User: What is the target, and where does the binder sit on it?

Reply: It is an acylphosphatase from Rhodobacterales. The site spans a helix, the N-terminal strand and neighbouring strands and loops. Every structure and outcome here is computed, with no affinity measurement behind it.

User: Here are the sequences, each numbered sequentially rather than by an antibody scheme.

Target: MDTVAINARITGRVQGVAFRVWTRSEAKRRGLCGWVRNEPDGAVQAYIIGPALRVDEMVRALKKGPLAARVTNVLWENTEVDPEITDFRITL

Starting nanobody: QVQLQESGGGLVQAGGSLRLSCAASGSIFSIAIMGWYRQAPGKQRELVAHSFSSGDTFYADSVKGRFTISRDNAKNTVYLQMNSLKPEDTAVYYCNALIRDSSGKYNDYWGQGTQVTVSS

In the first round, would D56N with N107D change how the nanobody binds?

Reply: Yes, it is predicted to bind far more weakly, with no reliable pose. Asp56 in CDR2 forms a salt bridge with target Arg24, which neutral asparagine cannot keep. Asn107 in CDR3 has no steady contact, but either substitution could be responsible. The starting design remains the current lead.

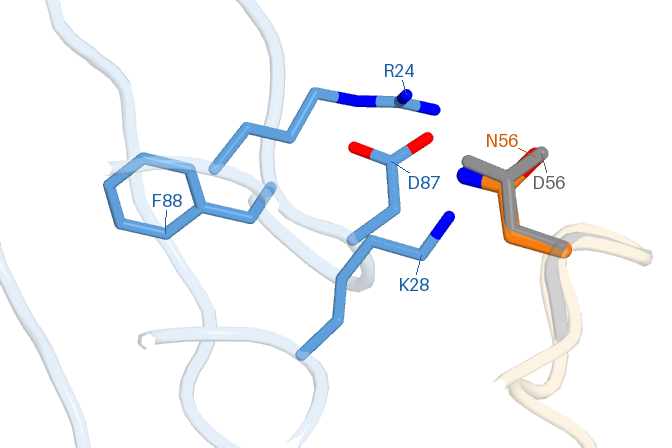
D56N laid onto the earlier pose near target Arg24 and Asp87, with the old side chain gray, the new one orange and target residues blue. Dashes in these pictures mark polar contacts in a single prediction; the text goes by what most predictions agree on, which may be fewer bonds.

User: Does D56N with D108T raise, lower or preserve binding?

Reply: It lowers predicted binding sharply, and no dependable pose emerges. Besides neutralizing Asp56, it replaces CDR3's Asp108, which rests against target Met1.

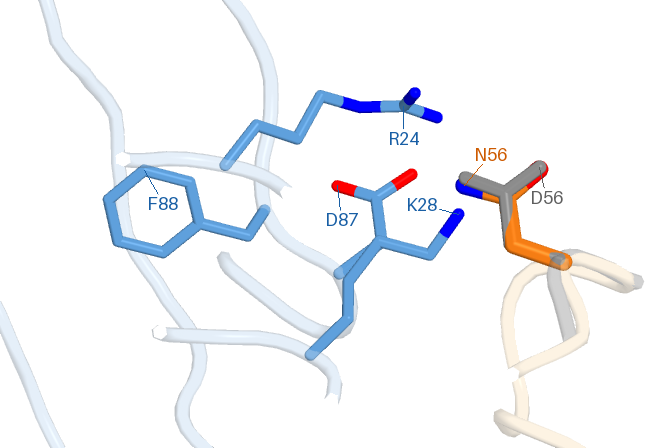
D56N on the earlier pose, near target Arg24, Lys28 and Asp87.

User: Is R100N with D108P an upgrade?

Reply: No, a large predicted downgrade, with no trustworthy pose. Arg100 in CDR3 hydrogen-bonds to the backbone of target Pro83 and Ile85. Asparagine may fall short, and proline may distort the loop at 108.

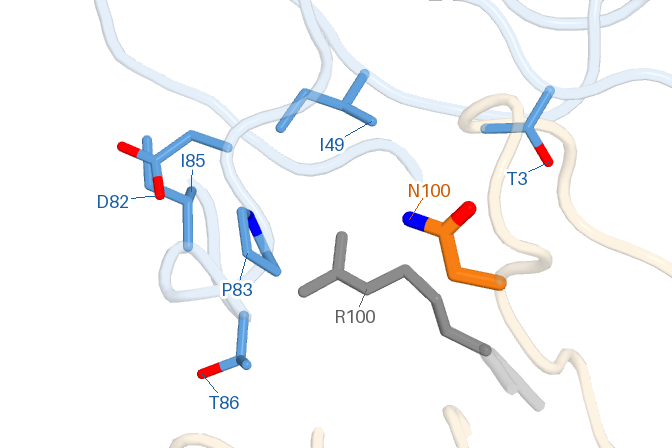
R100N on the earlier pose, near target Pro83 and Ile85.

User: Would K105R likely compromise the nanobody's hold?

Reply: Yes, severely in the prediction, which settles on no convincing pose. Lys105 in CDR3 only grazes target Met1 and Thr3, and arginine keeps its charge, so the contacts don't explain this.

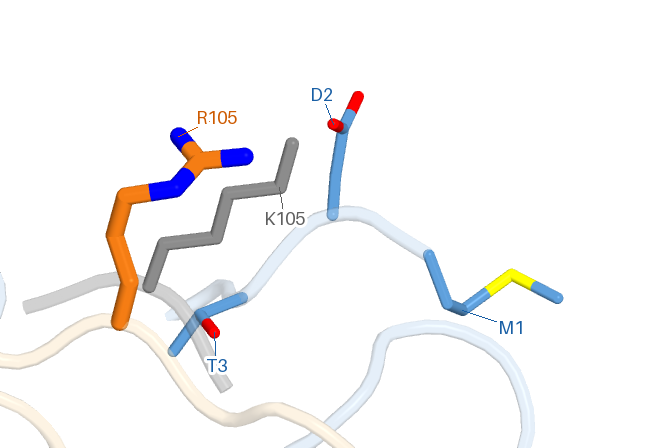
K105R near target Met1, Asp2 and Thr3.

User: Is D56N with N107T harmful or helpful?

Reply: Very harmful, as modelled, and the pose is again uncertain. Asp56 lies near target Asp87, but any relief from that repulsion may be outweighed by losing the bridge to target Arg24. D56N recurs in these losses, though never alone.

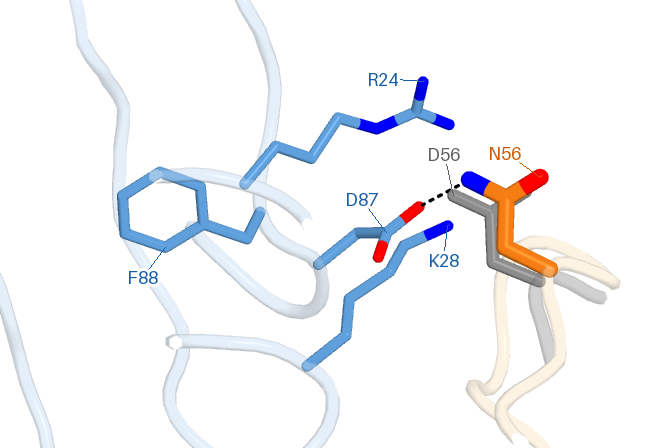
D56N near target Arg24, Lys28 and Asp87.

User: Would F52L with T57K make a difference?

Reply: Yes, expected binding is much weaker, without a credible pose. In CDR2, Phe52 lies against target Lys28 and Asp87, while Thr57's backbone hydrogen-bonds to that lysine. Leucine loses the flat ring, and Lys57 brings positive charge toward a basic helix; either could hurt.

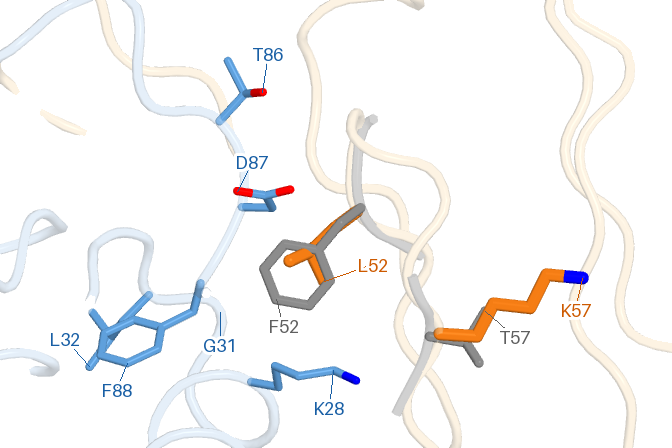
F52L and T57K on the earlier pose, near target Lys28 and Asp87.

User: Which way does F58Q move binding?

Reply: Far down, by prediction, leaving no reliable pose. Phe58 in CDR2 rests on target Lys28 and Arg29. An aromatic face suits their long, positively charged side chains, and glutamine probably cannot substitute.

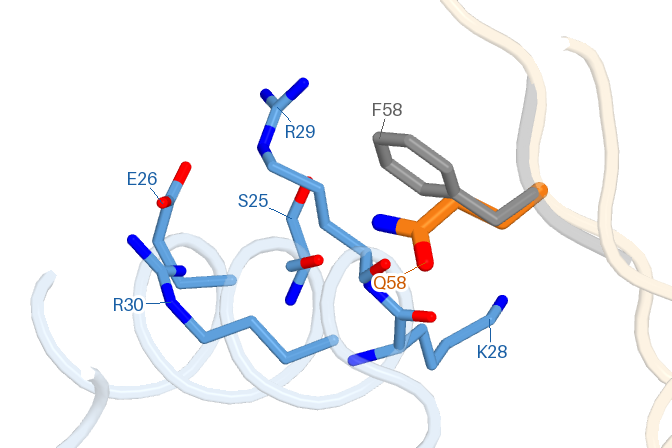
F58Q on the earlier pose, near target Lys28 and Arg29.

User: Is R100M an upgrade?

Reply: Yes, a large predicted upgrade, and it becomes the current lead. Arginine's backbone hydrogen bonds give way to methionine packing against target Pro83. In CDR1, Ala32 now meets target Thr86 and Ile33 meets target Leu32 and Cys33, while the nanobody's Tyr106 leaves target Gly50 and Pro51. A flexible, uncharged side chain may let the nanobody seat better.

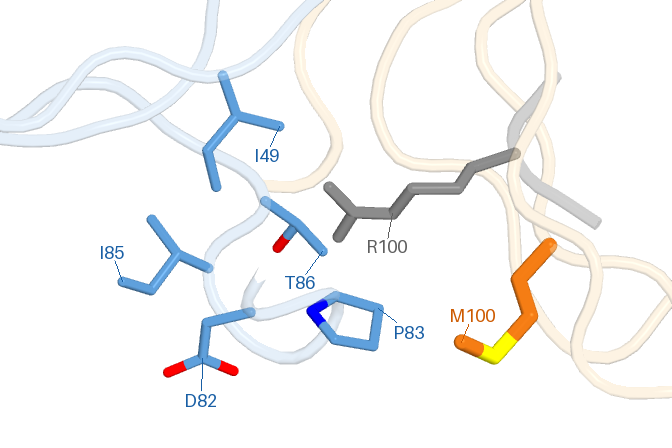
R100M near target Pro83, Ile85 and Thr86.

User: Would F58H with D108N compromise the hold?

Reply: Yes, the modelled hold is far poorer, with no dependable pose. Histidine offers target Lys28 and Arg29 a smaller, more polar ring, and Asp108, now against target Pro51, loses its charge. The effects can't be separated.

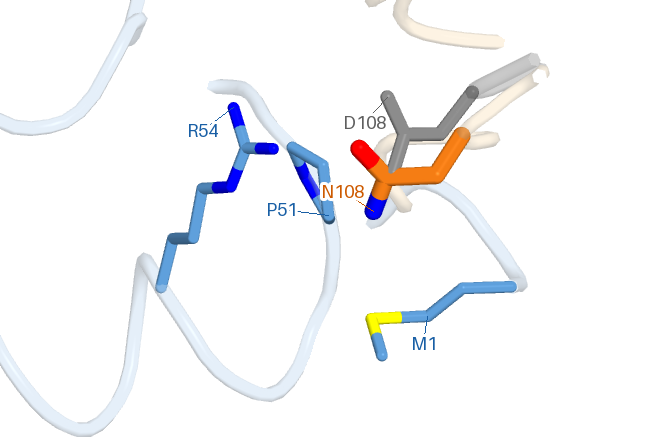
D108N on the earlier pose, near target Met1, Pro51 and Arg54.

User: Does A32S with N107T harm or help the complex?

Reply: It is predicted to harm it greatly. Ser32 gives up alanine's packing on target Thr86 and only brushes target Cys33, while Ile33 loses target Leu32. Thr107 does settle against target Met1, where asparagine made glancing contact, but that seems not to compensate.

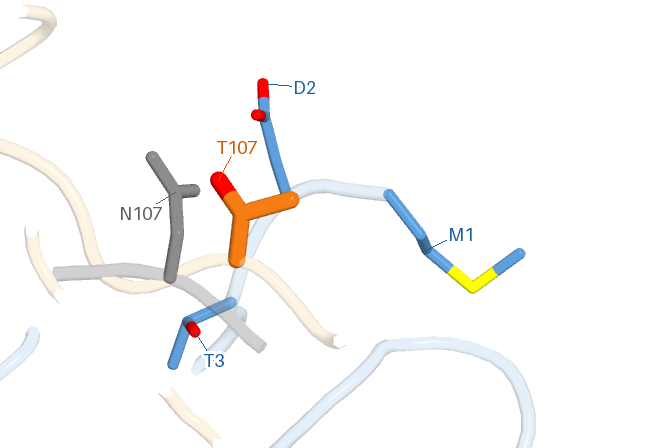
N107T near target Met1, Asp2 and Thr3.

User: Would A32T with N107R bind any differently?

Reply: Yes, more strongly in the prediction, making this the current lead. Thr32 keeps the packing on target Thr86, and Arg107 forms a salt bridge with target Asp2. Tyr106 gains a backbone-to-backbone hydrogen bond with target Thr3, Phe52 reaches target Cys33, and Leu98 meets target Pro51, although Ser53 loses a hydrogen bond to target Thr86. This round alone credits neither substitution.

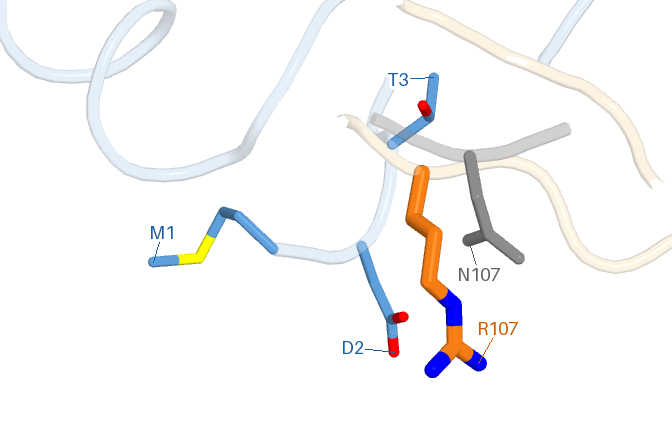
N107R near target Met1, Asp2 and Thr3.

User: Does F58D with R107Y raise, lower or preserve binding?

Reply: It lowers computed binding greatly, and the nanobody adopts a different pose. Phe58's packing and Arg107's salt bridge vanish, and neither replacement finds a steady contact. Aspartate might seem suited to target Lys28 and Arg29, but the results suggest they favor a hydrophobic ring.

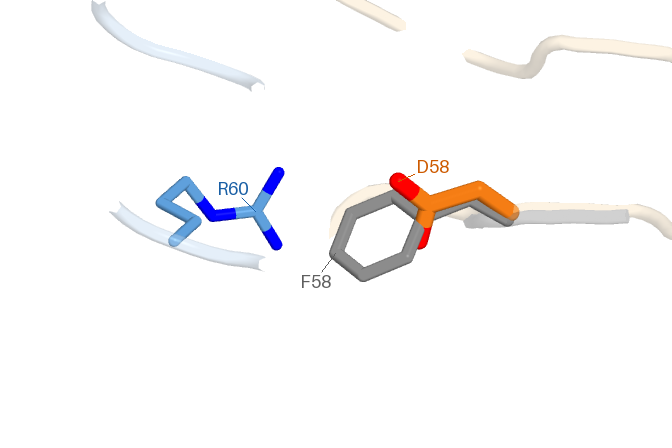
F58D with the old binder laid onto the new pose, near target Arg60.

User: Is T32A an upgrade?

Reply: No, a large predicted downgrade. Alanine still touches target Thr86, but Tyr106 loses target Val81 and its backbone pairing with target Thr3, and Asp108 loses its pairing with target Met1. This isolates Thr32 as important in the current lead, perhaps because its branched side chain positions the nanobody so that CDR3 lines up.

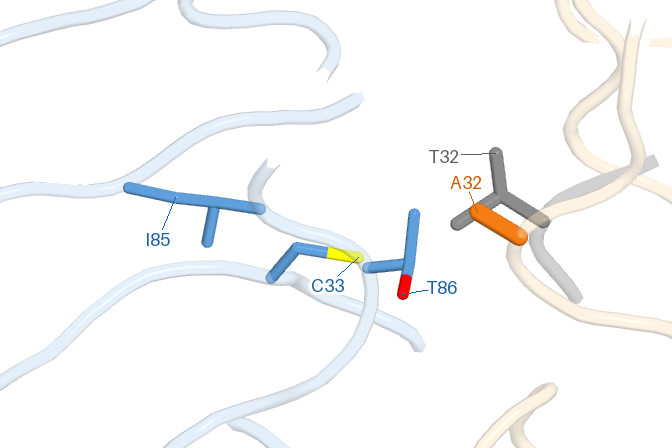
T32A near target Cys33, Ile85 and Thr86.

User: Would Y106L with R107Y loosen the hold?

Reply: Yes, it is expected to loosen. Leu106 keeps some contact with target Thr3 but loses the backbone pairing and target Val81. Tyr107 merely skims target Met1 and Thr3 instead of bridging to Asp2, and the nanobody's Asp108 loses its hydrogen bonds to that methionine. CDR3 appears less well anchored.

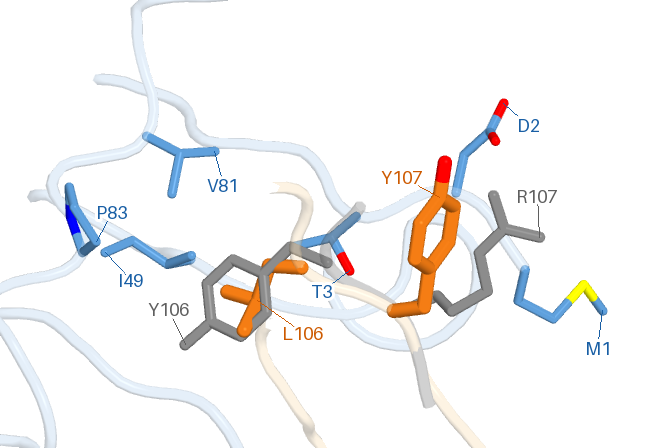
Y106L and R107Y near target Asp2, Thr3 and Val81.

User: Is F52E harmful or helpful?

Reply: Very harmful, by prediction, with no convincing pose. Phe52 now covers target Lys28, Cys33 and Asp87. Glutamate removes the ring and puts negative charge near that aspartate, probably spoiling both packing and electrostatics.

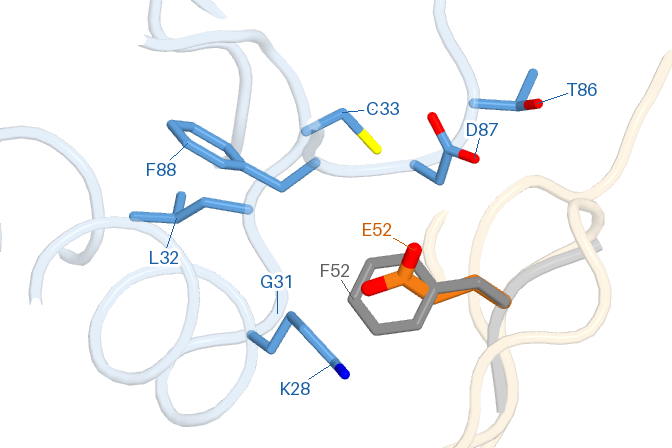
F52E on the earlier pose, near target Lys28, Cys33 and Asp87.

User: Would S53E with K105R change the binding?

Reply: Yes, predicted binding is stronger, and this becomes the current lead. In CDR2, the longer Glu53 lies against target Thr86, which serine only grazed, while Met100's contact with target Pro83 fades. Position 105 has no steady contact before or after. Since K105R alone fared badly in the starting design, Glu53 is the likelier contributor, but it is never tried alone.

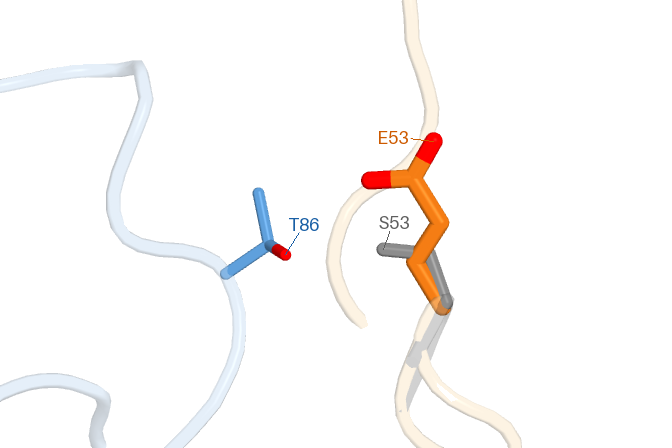
S53E near target Thr86.

User: Which way does L98I with R107K move binding?

Reply: Steeply down, as computed. Ile98 in CDR3 keeps leucine's contact with target Pro51, and Lys107 rests against target Asp2, which arginine only brushes in this lead. Asp108 loses a hydrogen bond to the backbone of target Met1, but the contacts hardly explain so large a drop.

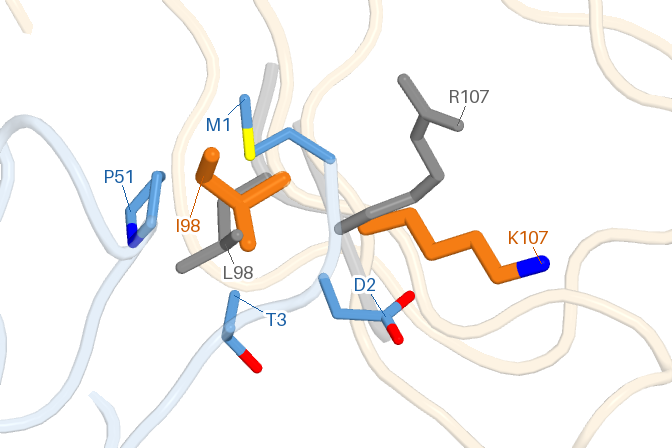
L98I and R107K near target Met1, Asp2 and Pro51.

User: Is Y106S an upgrade?

Reply: No, a predicted downgrade. Serine keeps the backbone hydrogen bonds to target Thr3 and adds one from its side chain, but loses the ring's packing against target Thr3 and Val81. That packing seems worth more than the extra bond.

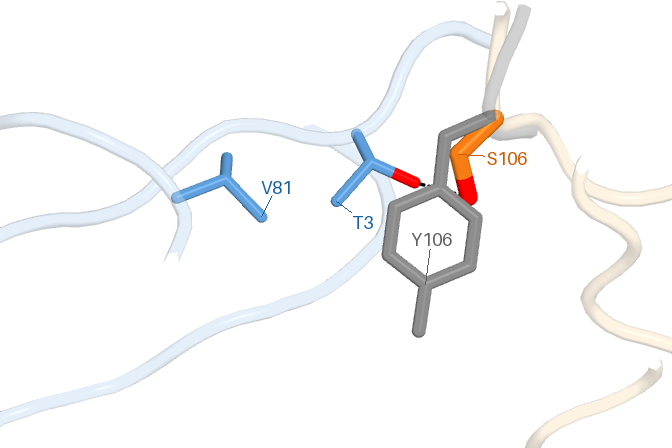
Y106S near target Thr3 and Val81.

User: Would M100R with R107Y compromise the hold?

Reply: Yes, badly, in the prediction. Arg100 hydrogen-bonds to the backbone of target Pro83, which methionine only skims, and Tyr107 just grazes target Thr3. Meanwhile, Tyr106 and Asp108 lose their backbone pairing with target Thr3 and Met1. This fits the earlier preference for methionine, though Tyr107 may share responsibility.

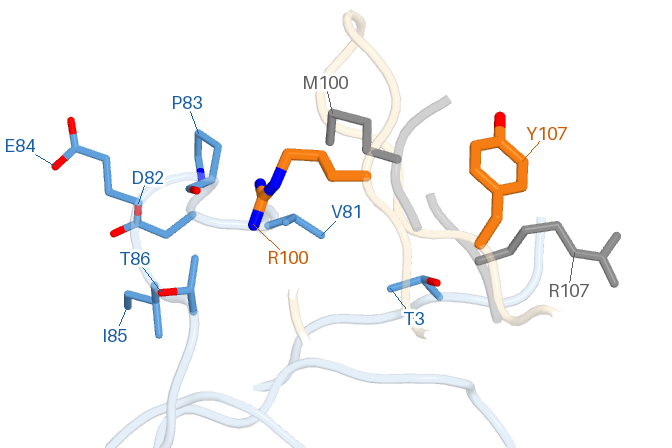
M100R and R107Y near target Thr3, Pro83 and Ile85.

User: Which design comes out best overall?

Reply: The one carrying A32T, S53E, R100M, K105R and N107R. It is predicted to bind far better than the start, with a confidently modelled interface.

Final nanobody: QVQLQESGGGLVQAGGSLRLSCAASGSIFSITIMGWYRQAPGKQRELVAHSFESGDTFYADSVKGRFTISRDNAKNTVYLQMNSLKPEDTAVYYCNALIMDSSGRYRDYWGQGTQVTVSS

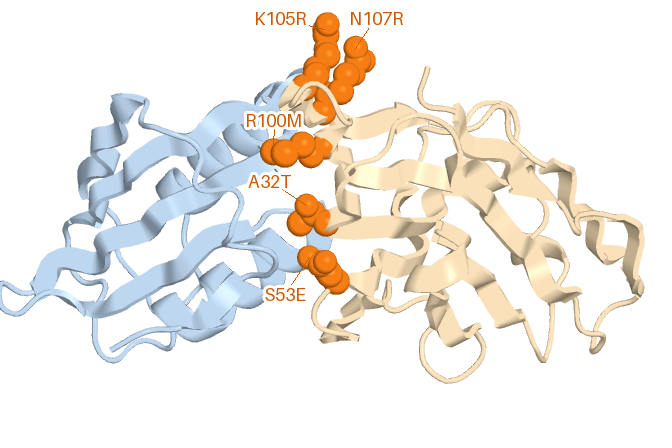
The final complex, with the target pale blue, the nanobody pale orange and side chains that differ from the start as orange spheres.

User: So what does this target want from a binder?

Reply: Against the target's basic helix, the predictions favor aromatic rings and an acid from CDR2. Phe52 and Phe58 flank target Lys28, and Asp56 forms salt bridges with target Arg24 and Lys28, although its value is never isolated.

Along the target's N-terminal strand, they favor backbone pairing from CDR3, through Tyr106 with target Thr3 and Asp108 with target Met1. The tyrosine's ring also reaches target Val81, and the aspartate bridges to target Arg54. Beside the target loop holding Pro83 and Thr86, they favor threonine at 32 and methionine over arginine at 100. Glu53 and Arg107 belong to improved designs, but their separate contributions are uncertain.

The predictions argue against replacing those aromatic rings with polar side chains, removing either aspartate's charge, or shrinking Thr32. Even conservative substitutions can fare poorly, and an added hydrogen bond is no bargain when packing or backbone pairing is lost with it.